The target is an SLH domain-containing protein.

Target sequence: MNKYGLIAIKSTQNFKENYSITEIYSRTAQVIFDSKSSQEKSCPKATYLGLCEEGLVKGIPEGKYTRSIDNKAYAVKAIKILKQTSQTLFSPKELWEQLELGNKSHNSQMDVVLALWENGLIVN

Starting nanobody (VHH) sequence: QLQLVESGGGLVQAGGSMRLSCAASGSVSNNFMGWHRQAPGKQRELVAAIWGGATVYDDSVKGRFTISRDNTKNTVYLQMNSLKVEDTAVYYCAREADGDLFKLYWGQGTQVTVSS

Modelled complex:
């Protein structure tokens, strides 16, 4: 699990209704990274918030948390694959390859998905 | 008031090993605990963290460093193996504050110097 997986898990388990999940993610990223560019890295952030938008993260209300369409779609497709092949163990790179996105580079999106999945934080 | 006291730093030759300890004045069993480091002229970075049953490592130390905790001693450890000159830094223990998930308590830091 990498630092973006940790941010996803910690943001989910520490969610409080008096804060938006976007604010909790940003504050959690500040605890993990001193660099603003690392805190604001778009691919893992949009992946996490996109899953939250779809109501796929336990305890987080659905809503509008990100403008990203692509990273949300990748995350949702990855969840469908994981549910259909629940006995298969994927690395982040292997799961990314299952999405069949051609030459598009993996940038921690599956680290977020797998961290949530392996820790039981994805809604059935 | 929560206090964190780091120990175990010092001078070590490249390829060597060192164990850092962080003694907390309160429980560490359910809190985010982390080791951060700051090399001269660089931003402070998270090196390793432990939270519940999960651990995370910076890519530069993965496979060489191990974070652990002893809840009976309220102590968190960083076992550092195969040390490199690039690991030279001040190492800080950090603990998430009770009741404020966005505040960290910091130790004073311990110097680790890796010589070639």
């Amino acid at each position: 699990m990498n630092k973006y997986g940790l941010i996803a898990i910690k943001s989910t388990q520490n969610f409080k209704e008096n804060y938006s999940i976007t604010e909790i993610y940003s504050r959690t990223a500040q605890v993990i990274f001193d660099s603003k560019s690392s805190q604001e890295k778009s691919c893992p952030k949009a992946t996490y918030l996109g899953l939250c938008e779809e109501g796929l993260v336990k305890g987080i209300p659905e809503g509008k948390y990100t403008r990203s369409i692509d990273n949300k779609a990748y995350a949702v497709k990855a969840i469908k694959i994981l549910k259909q092949t629940s006995q298969t163990l994927f690395s982040p790179k292997e799961l990314w390859e299952q999405l069949e996105l051609g030459n598009k580079s993996h940038n921690s999106q599956m680290d977020v998905v797998l961290a949530l999945w392996e820790n039981g934080l994805i809604v059935n | 008031q929560l206090q964190l006291v780091e120990s175990g730093g010092g001078l070590v030759q490249a390829g060597g090993s060192m164990r850092l300890s962080c003694a907390a004045s309160g429980s560490v069993s359910n809190n985010f605990m982390g080791w951060h480091r700051q090399a001269p002229g660089k931003q402070r970075e998270l090196v390793a963290a432990i939270w519940g049953g999960a651990t995370v490592y910076d890519d530069s130390v993965k496979g060489r460093f191990t974070i652990s905790r002893d809840n009976t001693k309220n102590t968190v450890y960083l076992q550092m193996n195969s040390l490199k000159v690039e690991d030279t830094a001040v190492y800080y223990c950090a603990r998430e504050a009770d009741g404020d998930l966005f505040k960290l308590y910091w130790g004073q830091g311990t110097q680790v110097t890796v010589s070639s």

All structures and binding outcomes described here are computer predictions, not measurements.

## Variant 1: position 56

The binder mutation p.Val56Glu, in CDR2, is computed to be strongly unfavorable. In the parent sequence, meaning the best design so far, Val56 rests against target Asn2, Lys3 and Leu6. With glutamate, the model finds no reliable binding arrangement. The cost of burying a carboxylate beside Leu6 probably outweighs any attraction to Lys3.

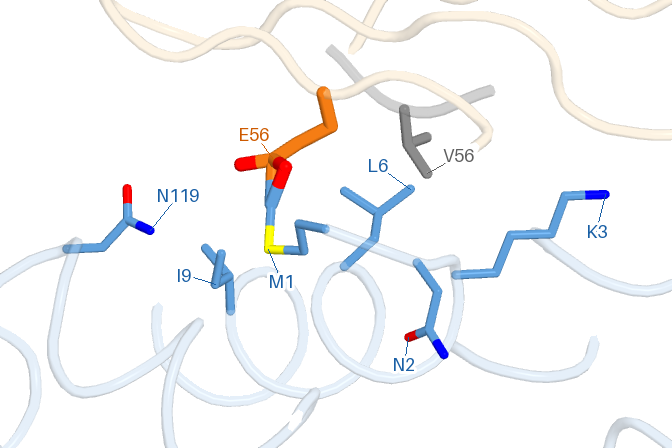
The p.Val56Glu site, with the old side chain in gray, the new one in orange, and target residues including Asn2, Lys3 and Leu6 in blue. The close-ups each come from a single predicted structure, whose polar contacts are dashed; a bond that most other predictions lack is treated as absent in the text.

## Variant 2: position 58

Also in CDR2, p.Asp58Lys is computed to be highly unfavorable. Asp58 lies against target Lys3 and forms a salt bridge with it, whereas the variant cannot be placed with confidence. Reversing the charge would replace an ion pair with two neighboring positive groups, a likely source of the penalty.

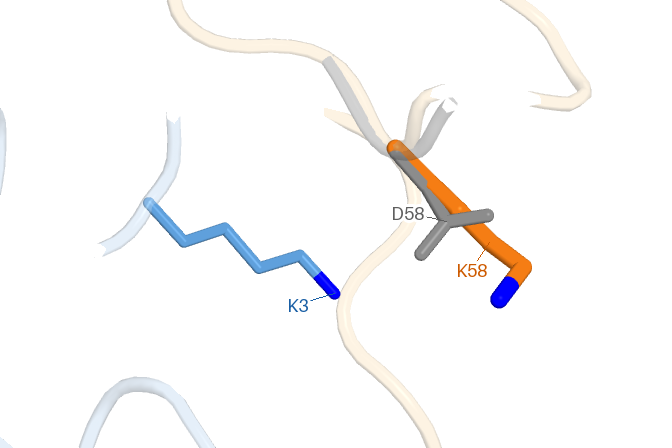
The p.Asp58Lys variant superimposed on the parent's pose, beside target Lys3.

## Variant 3: position 55

The computed effect of p.Thr55Ser is essentially neutral, and the parent sequence keeps threonine. Either residue at this CDR2 position only grazes target Met1, so the methyl group that distinguishes them appears to contribute little.

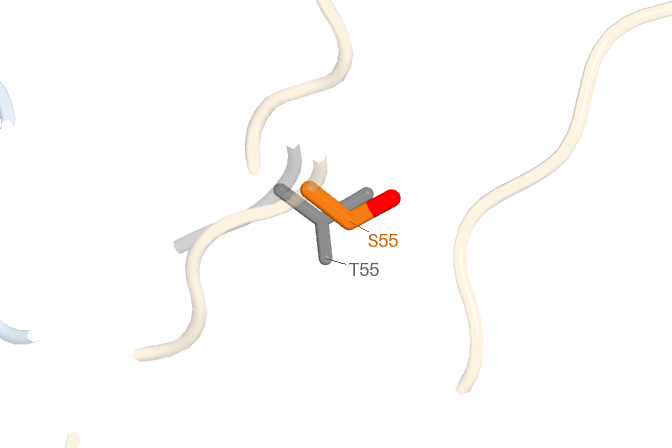
The p.Thr55Ser site, with no target residue near enough to be drawn.

## Variant 4: position 101

In CDR3, p.Leu101Tyr makes little computed difference and is not retained. Tyrosine meets target Asn14 and Lys16, as leucine does. Binder framework residue Gln43 gains a contact with target Ser35, but the variant shows no net advantage.

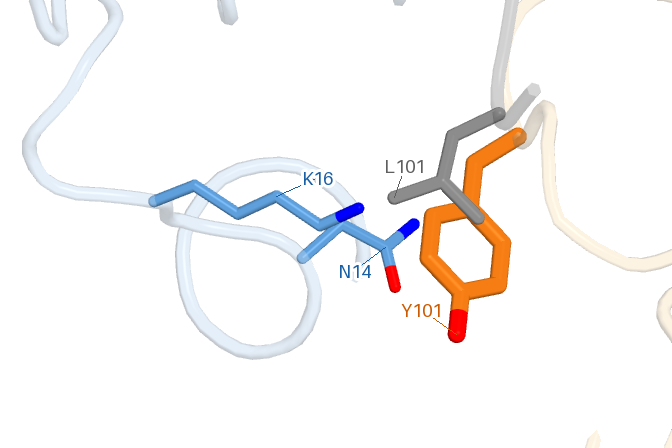
The p.Leu101Tyr site with target Asn14 and Lys16.

## Variant 5: position 102

Predicted binding is about the same after p.Phe102Trp, so phenylalanine stays in the parent sequence. Both aromatic side chains reach from CDR3 to target Ile24 and Arg27. This surface seems to accommodate the larger indole without offering it a new partner.

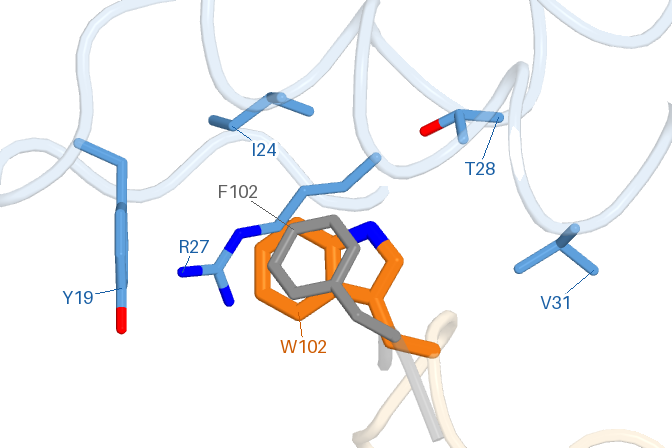
The p.Phe102Trp site among target residues including Ile24, Arg27 and Val31.

## Variant 6: position 56

The mutation p.Val56Asp is computed to be markedly unfavorable. Valine's packing against target Asn2, Lys3 and Leu6 gives way to a complex too uncertain to interpret. Two acids of different length fare similarly here, which suggests that the difficulty is charge at a site suited to a nonpolar group.

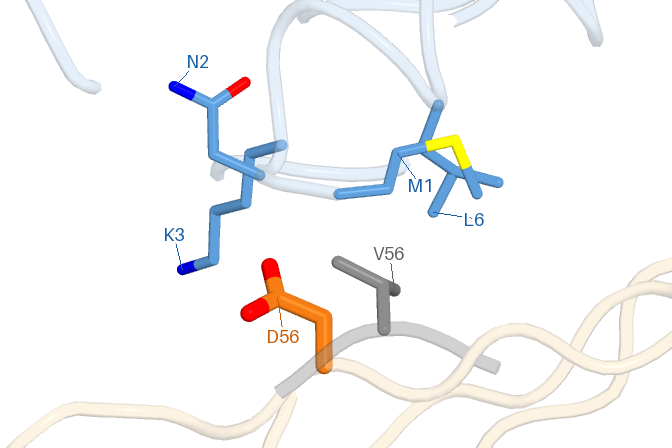
The p.Val56Asp site with target Met1, Asn2, Lys3 and Leu6.

## Variant 7: position 54

In CDR2, p.Ala54Val is computed to be favorable, and it enters the parent sequence. Alanine scarcely reaches target Met1, while valine packs against it. The two added methyl groups plausibly close a gap and bury more nonpolar surface.

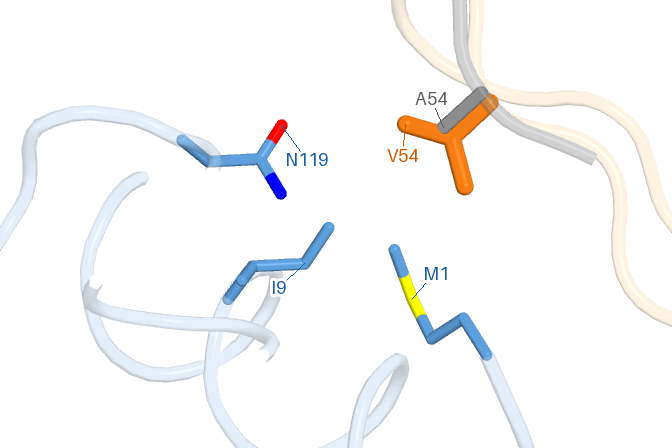
The p.Ala54Val site with target Met1, Ile9 and Asn119.

## Variant 8: position 58

A strongly unfavorable effect is computed for p.Asp58Ser. The mutation removes the carboxylate that pairs with target Lys3, and no dependable complex emerges. Since serine brings neither bulk nor positive charge, losing the salt bridge appears costly even without repulsion.

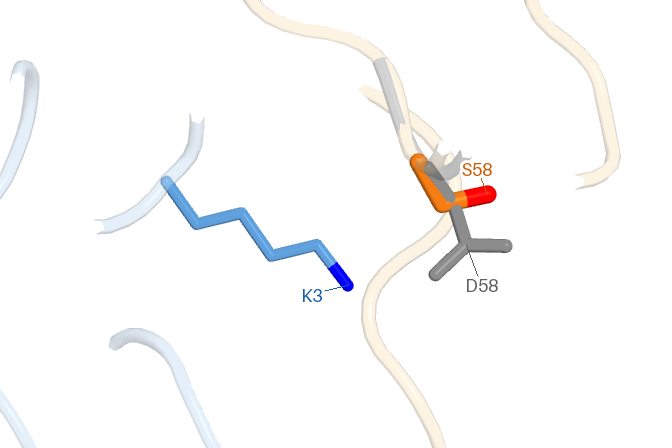
The p.Asp58Ser variant overlaid on the parent's pose, with target Lys3.

## Variant 9: position 32

The CDR1 mutation p.Phe32Tyr is computed to be highly unfavorable. In the current parent sequence, Phe32 nestles against target Lys10, Val31 and Ile32, but tyrosine keeps only a marginal contact with Ile32. The added hydroxyl may lack room or a hydrogen-bond partner in these largely nonpolar surroundings.

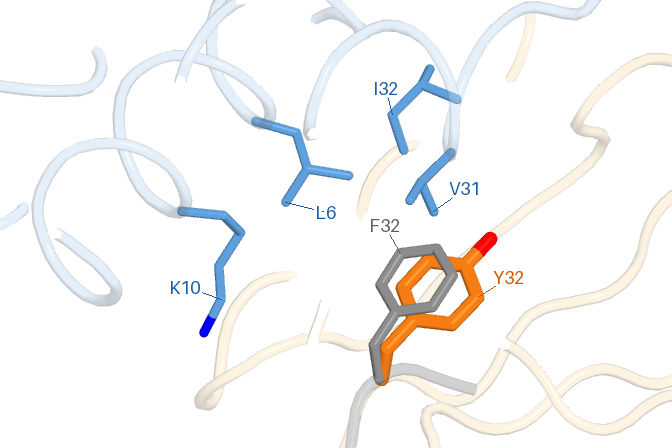
The p.Phe32Tyr site with target Leu6, Lys10, Val31 and Ile32.

## Variant 10: position 104

In CDR3, p.Leu104Trp is computed to be unfavorable by a wide margin. Both residues contact target Val31. Elsewhere, binder Phe32 gains packing against target Leu6, binder Arg44 a backbone hydrogen bond to target Asp34, and binder Glu96 a hydrogen bond to target Asn14. These gains do not explain the result, and they show that added contacts need not mean better predicted binding.

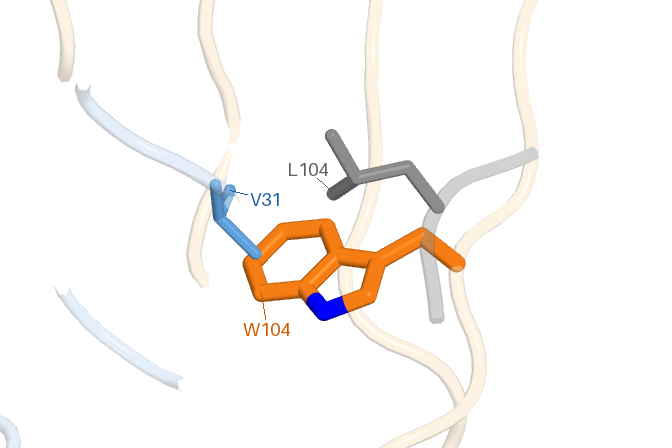
The p.Leu104Trp site beside target Val31.

## Variant 11: position 96

Shortening a CDR3 acid through p.Glu96Asp is computed to be unfavorable. The salt bridge to target Lys10 persists, and binder Arg44 gains a backbone hydrogen bond to target Asp34, so the contacts offer no clear cause. Glutamate's extra methylene may let the ion pair form with better geometry.

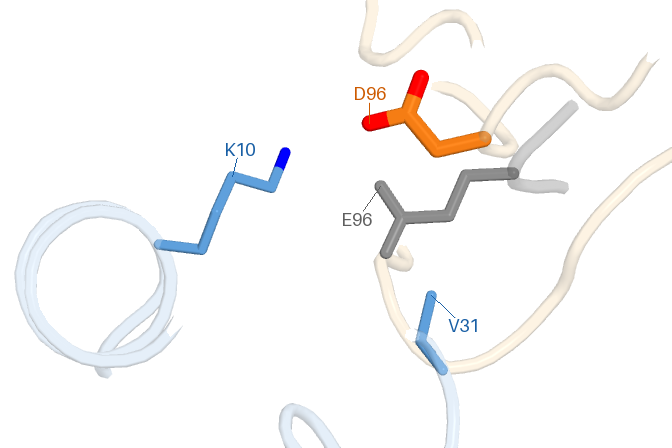
The p.Glu96Asp site with target Lys10 and Val31.

## Variant 12: position 102

The computed effect of p.Phe102Gly is favorable, and Gly102 joins Val54 in the parent sequence. The ring's packing against target Ile24 and Arg27 disappears, leaving glycine only brushing Arg27 and Val31. However, neighboring binder Leu101 now contacts Ile24 and Arg27. Glycine may let CDR3 rearrange so that leucine takes over the vacated surface.

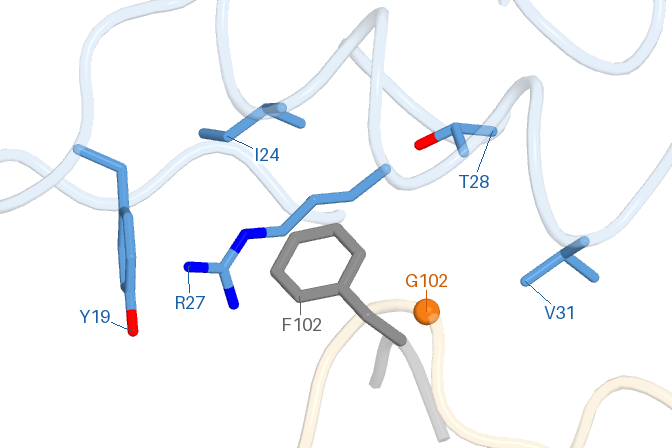
The p.Phe102Gly site among target residues including Ile24, Arg27 and Val31.

## Variant 13: position 58

The mutation p.Asp58Tyr is computed to be strongly unfavorable. Tyrosine makes only glancing contact with target Lys3 and cannot form the salt bridge. Basic, small polar and aromatic replacements all carry large penalties, pointing to aspartate's negative charge as the important feature.

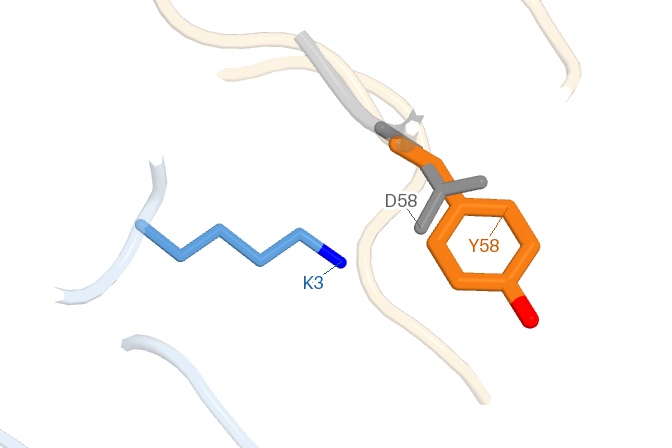
The p.Asp58Tyr site beside target Lys3.

## Variant 14: position 32

For p.Phe32Trp, the computed outcome is very unfavorable. Phenylalanine fits against target Lys10, Val31 and Ile32, but the tryptophan variant has no trustworthy placement. Together with the tyrosine result, this suggests a space that accepts a phenyl ring and little more.

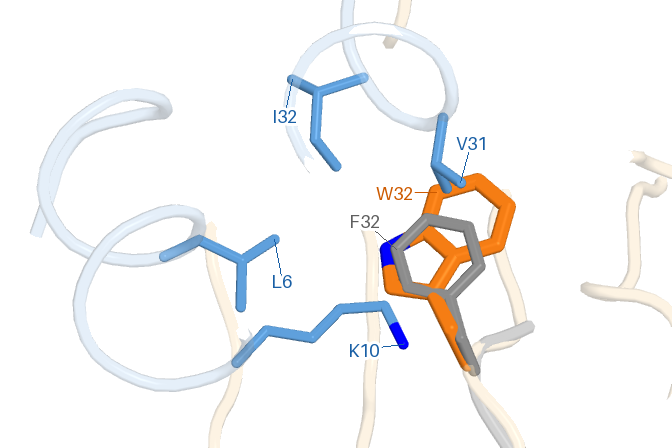
The p.Phe32Trp site with target Leu6, Lys10, Val31 and Ile32.

## Variant 15: position 54

Enlarging this CDR2 side chain through p.Val54Tyr is computed to be favorable, and the parent sequence adopts it. Tyrosine keeps valine's contact with target Met1, extends to Leu6, Ile9 and Asn119, and forms a hydrogen bond with Asn119. Binder framework His36 also gains a hydrogen bond to target Asp34. The benefit plausibly comes from a ring that spans a nonpolar patch and reaches a polar partner.

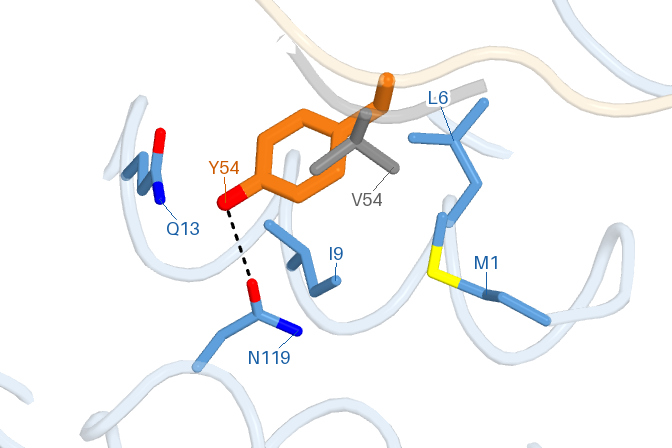
The p.Val54Tyr site with target Met1, Leu6, Ile9, Gln13 and Asn119.

## Variant 16: position 102

The mutation p.Gly102Ser is computed to be sharply unfavorable, so glycine remains. Of glycine's faint contacts with target Arg27, Gln30 and Val31, serine keeps only the last. Binder Phe32 leaves target Val31 and Ile32 for Leu6, binder His36 loses its hydrogen bond to target Asp34, and binder Glu45 comes against that like-charged aspartate. Serine may provide neither glycine's backbone freedom nor the packing of an aromatic ring, causing the wider interface to shift.

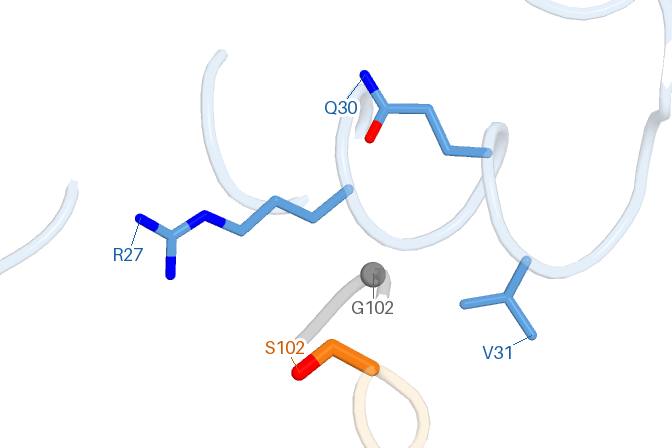
The p.Gly102Ser site with target Arg27, Gln30 and Val31.

## What the predictions favor

The best design overall carries p.Ala54Tyr/p.Phe102Gly, and its binding is computed to be far more favorable than that of the starting nanobody.

Final sequence: QLQLVESGGGLVQAGGSMRLSCAASGSVSNNFMGWHRQAPGKQRELVAAIWGGYTVYDDSVKGRFTISRDNTKNTVYLQMNSLKVEDTAVYYCAREADGDLGKLYWGQGTQVTVSS

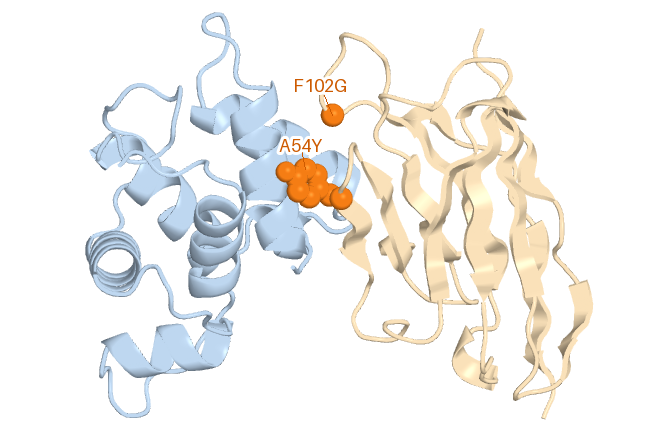
The whole final complex, with the target in pale blue, the binder in pale orange, and the changes p.Ala54Tyr/p.Phe102Gly as orange spheres.

The predictions favor a binder with closely fitted nonpolar side chains: phenylalanine at 32 against target Lys10, Val31 and Ile32, valine at 56 against Asn2, Lys3 and Leu6, and leucine at 104 against Val31. Position 54 rewards greater reach, with tyrosine covering target Met1, Leu6 and Ile9 and hydrogen bonding to Asn119. At 102, glycine is preferred, probably because it frees CDR3 to settle against the target.

Complementary charges accompany this packing. Binder Asp58 pairs with target Lys3, and binder Glu96 with target Lys10. The final model also has salt bridges from binder Asp100 and Arg44 to target Arg27 and Asp34, respectively, and packing by binder Leu46 and Trp51, although no variant tests these positions.

The predictions argue against an acid at 56, loss of the acid at 58, a shorter acid at 96, larger rings at 32, tryptophan at 104 and serine at 102. Serine at 55 and tyrosine at 101 are tolerated where tested, but bring no predicted gain.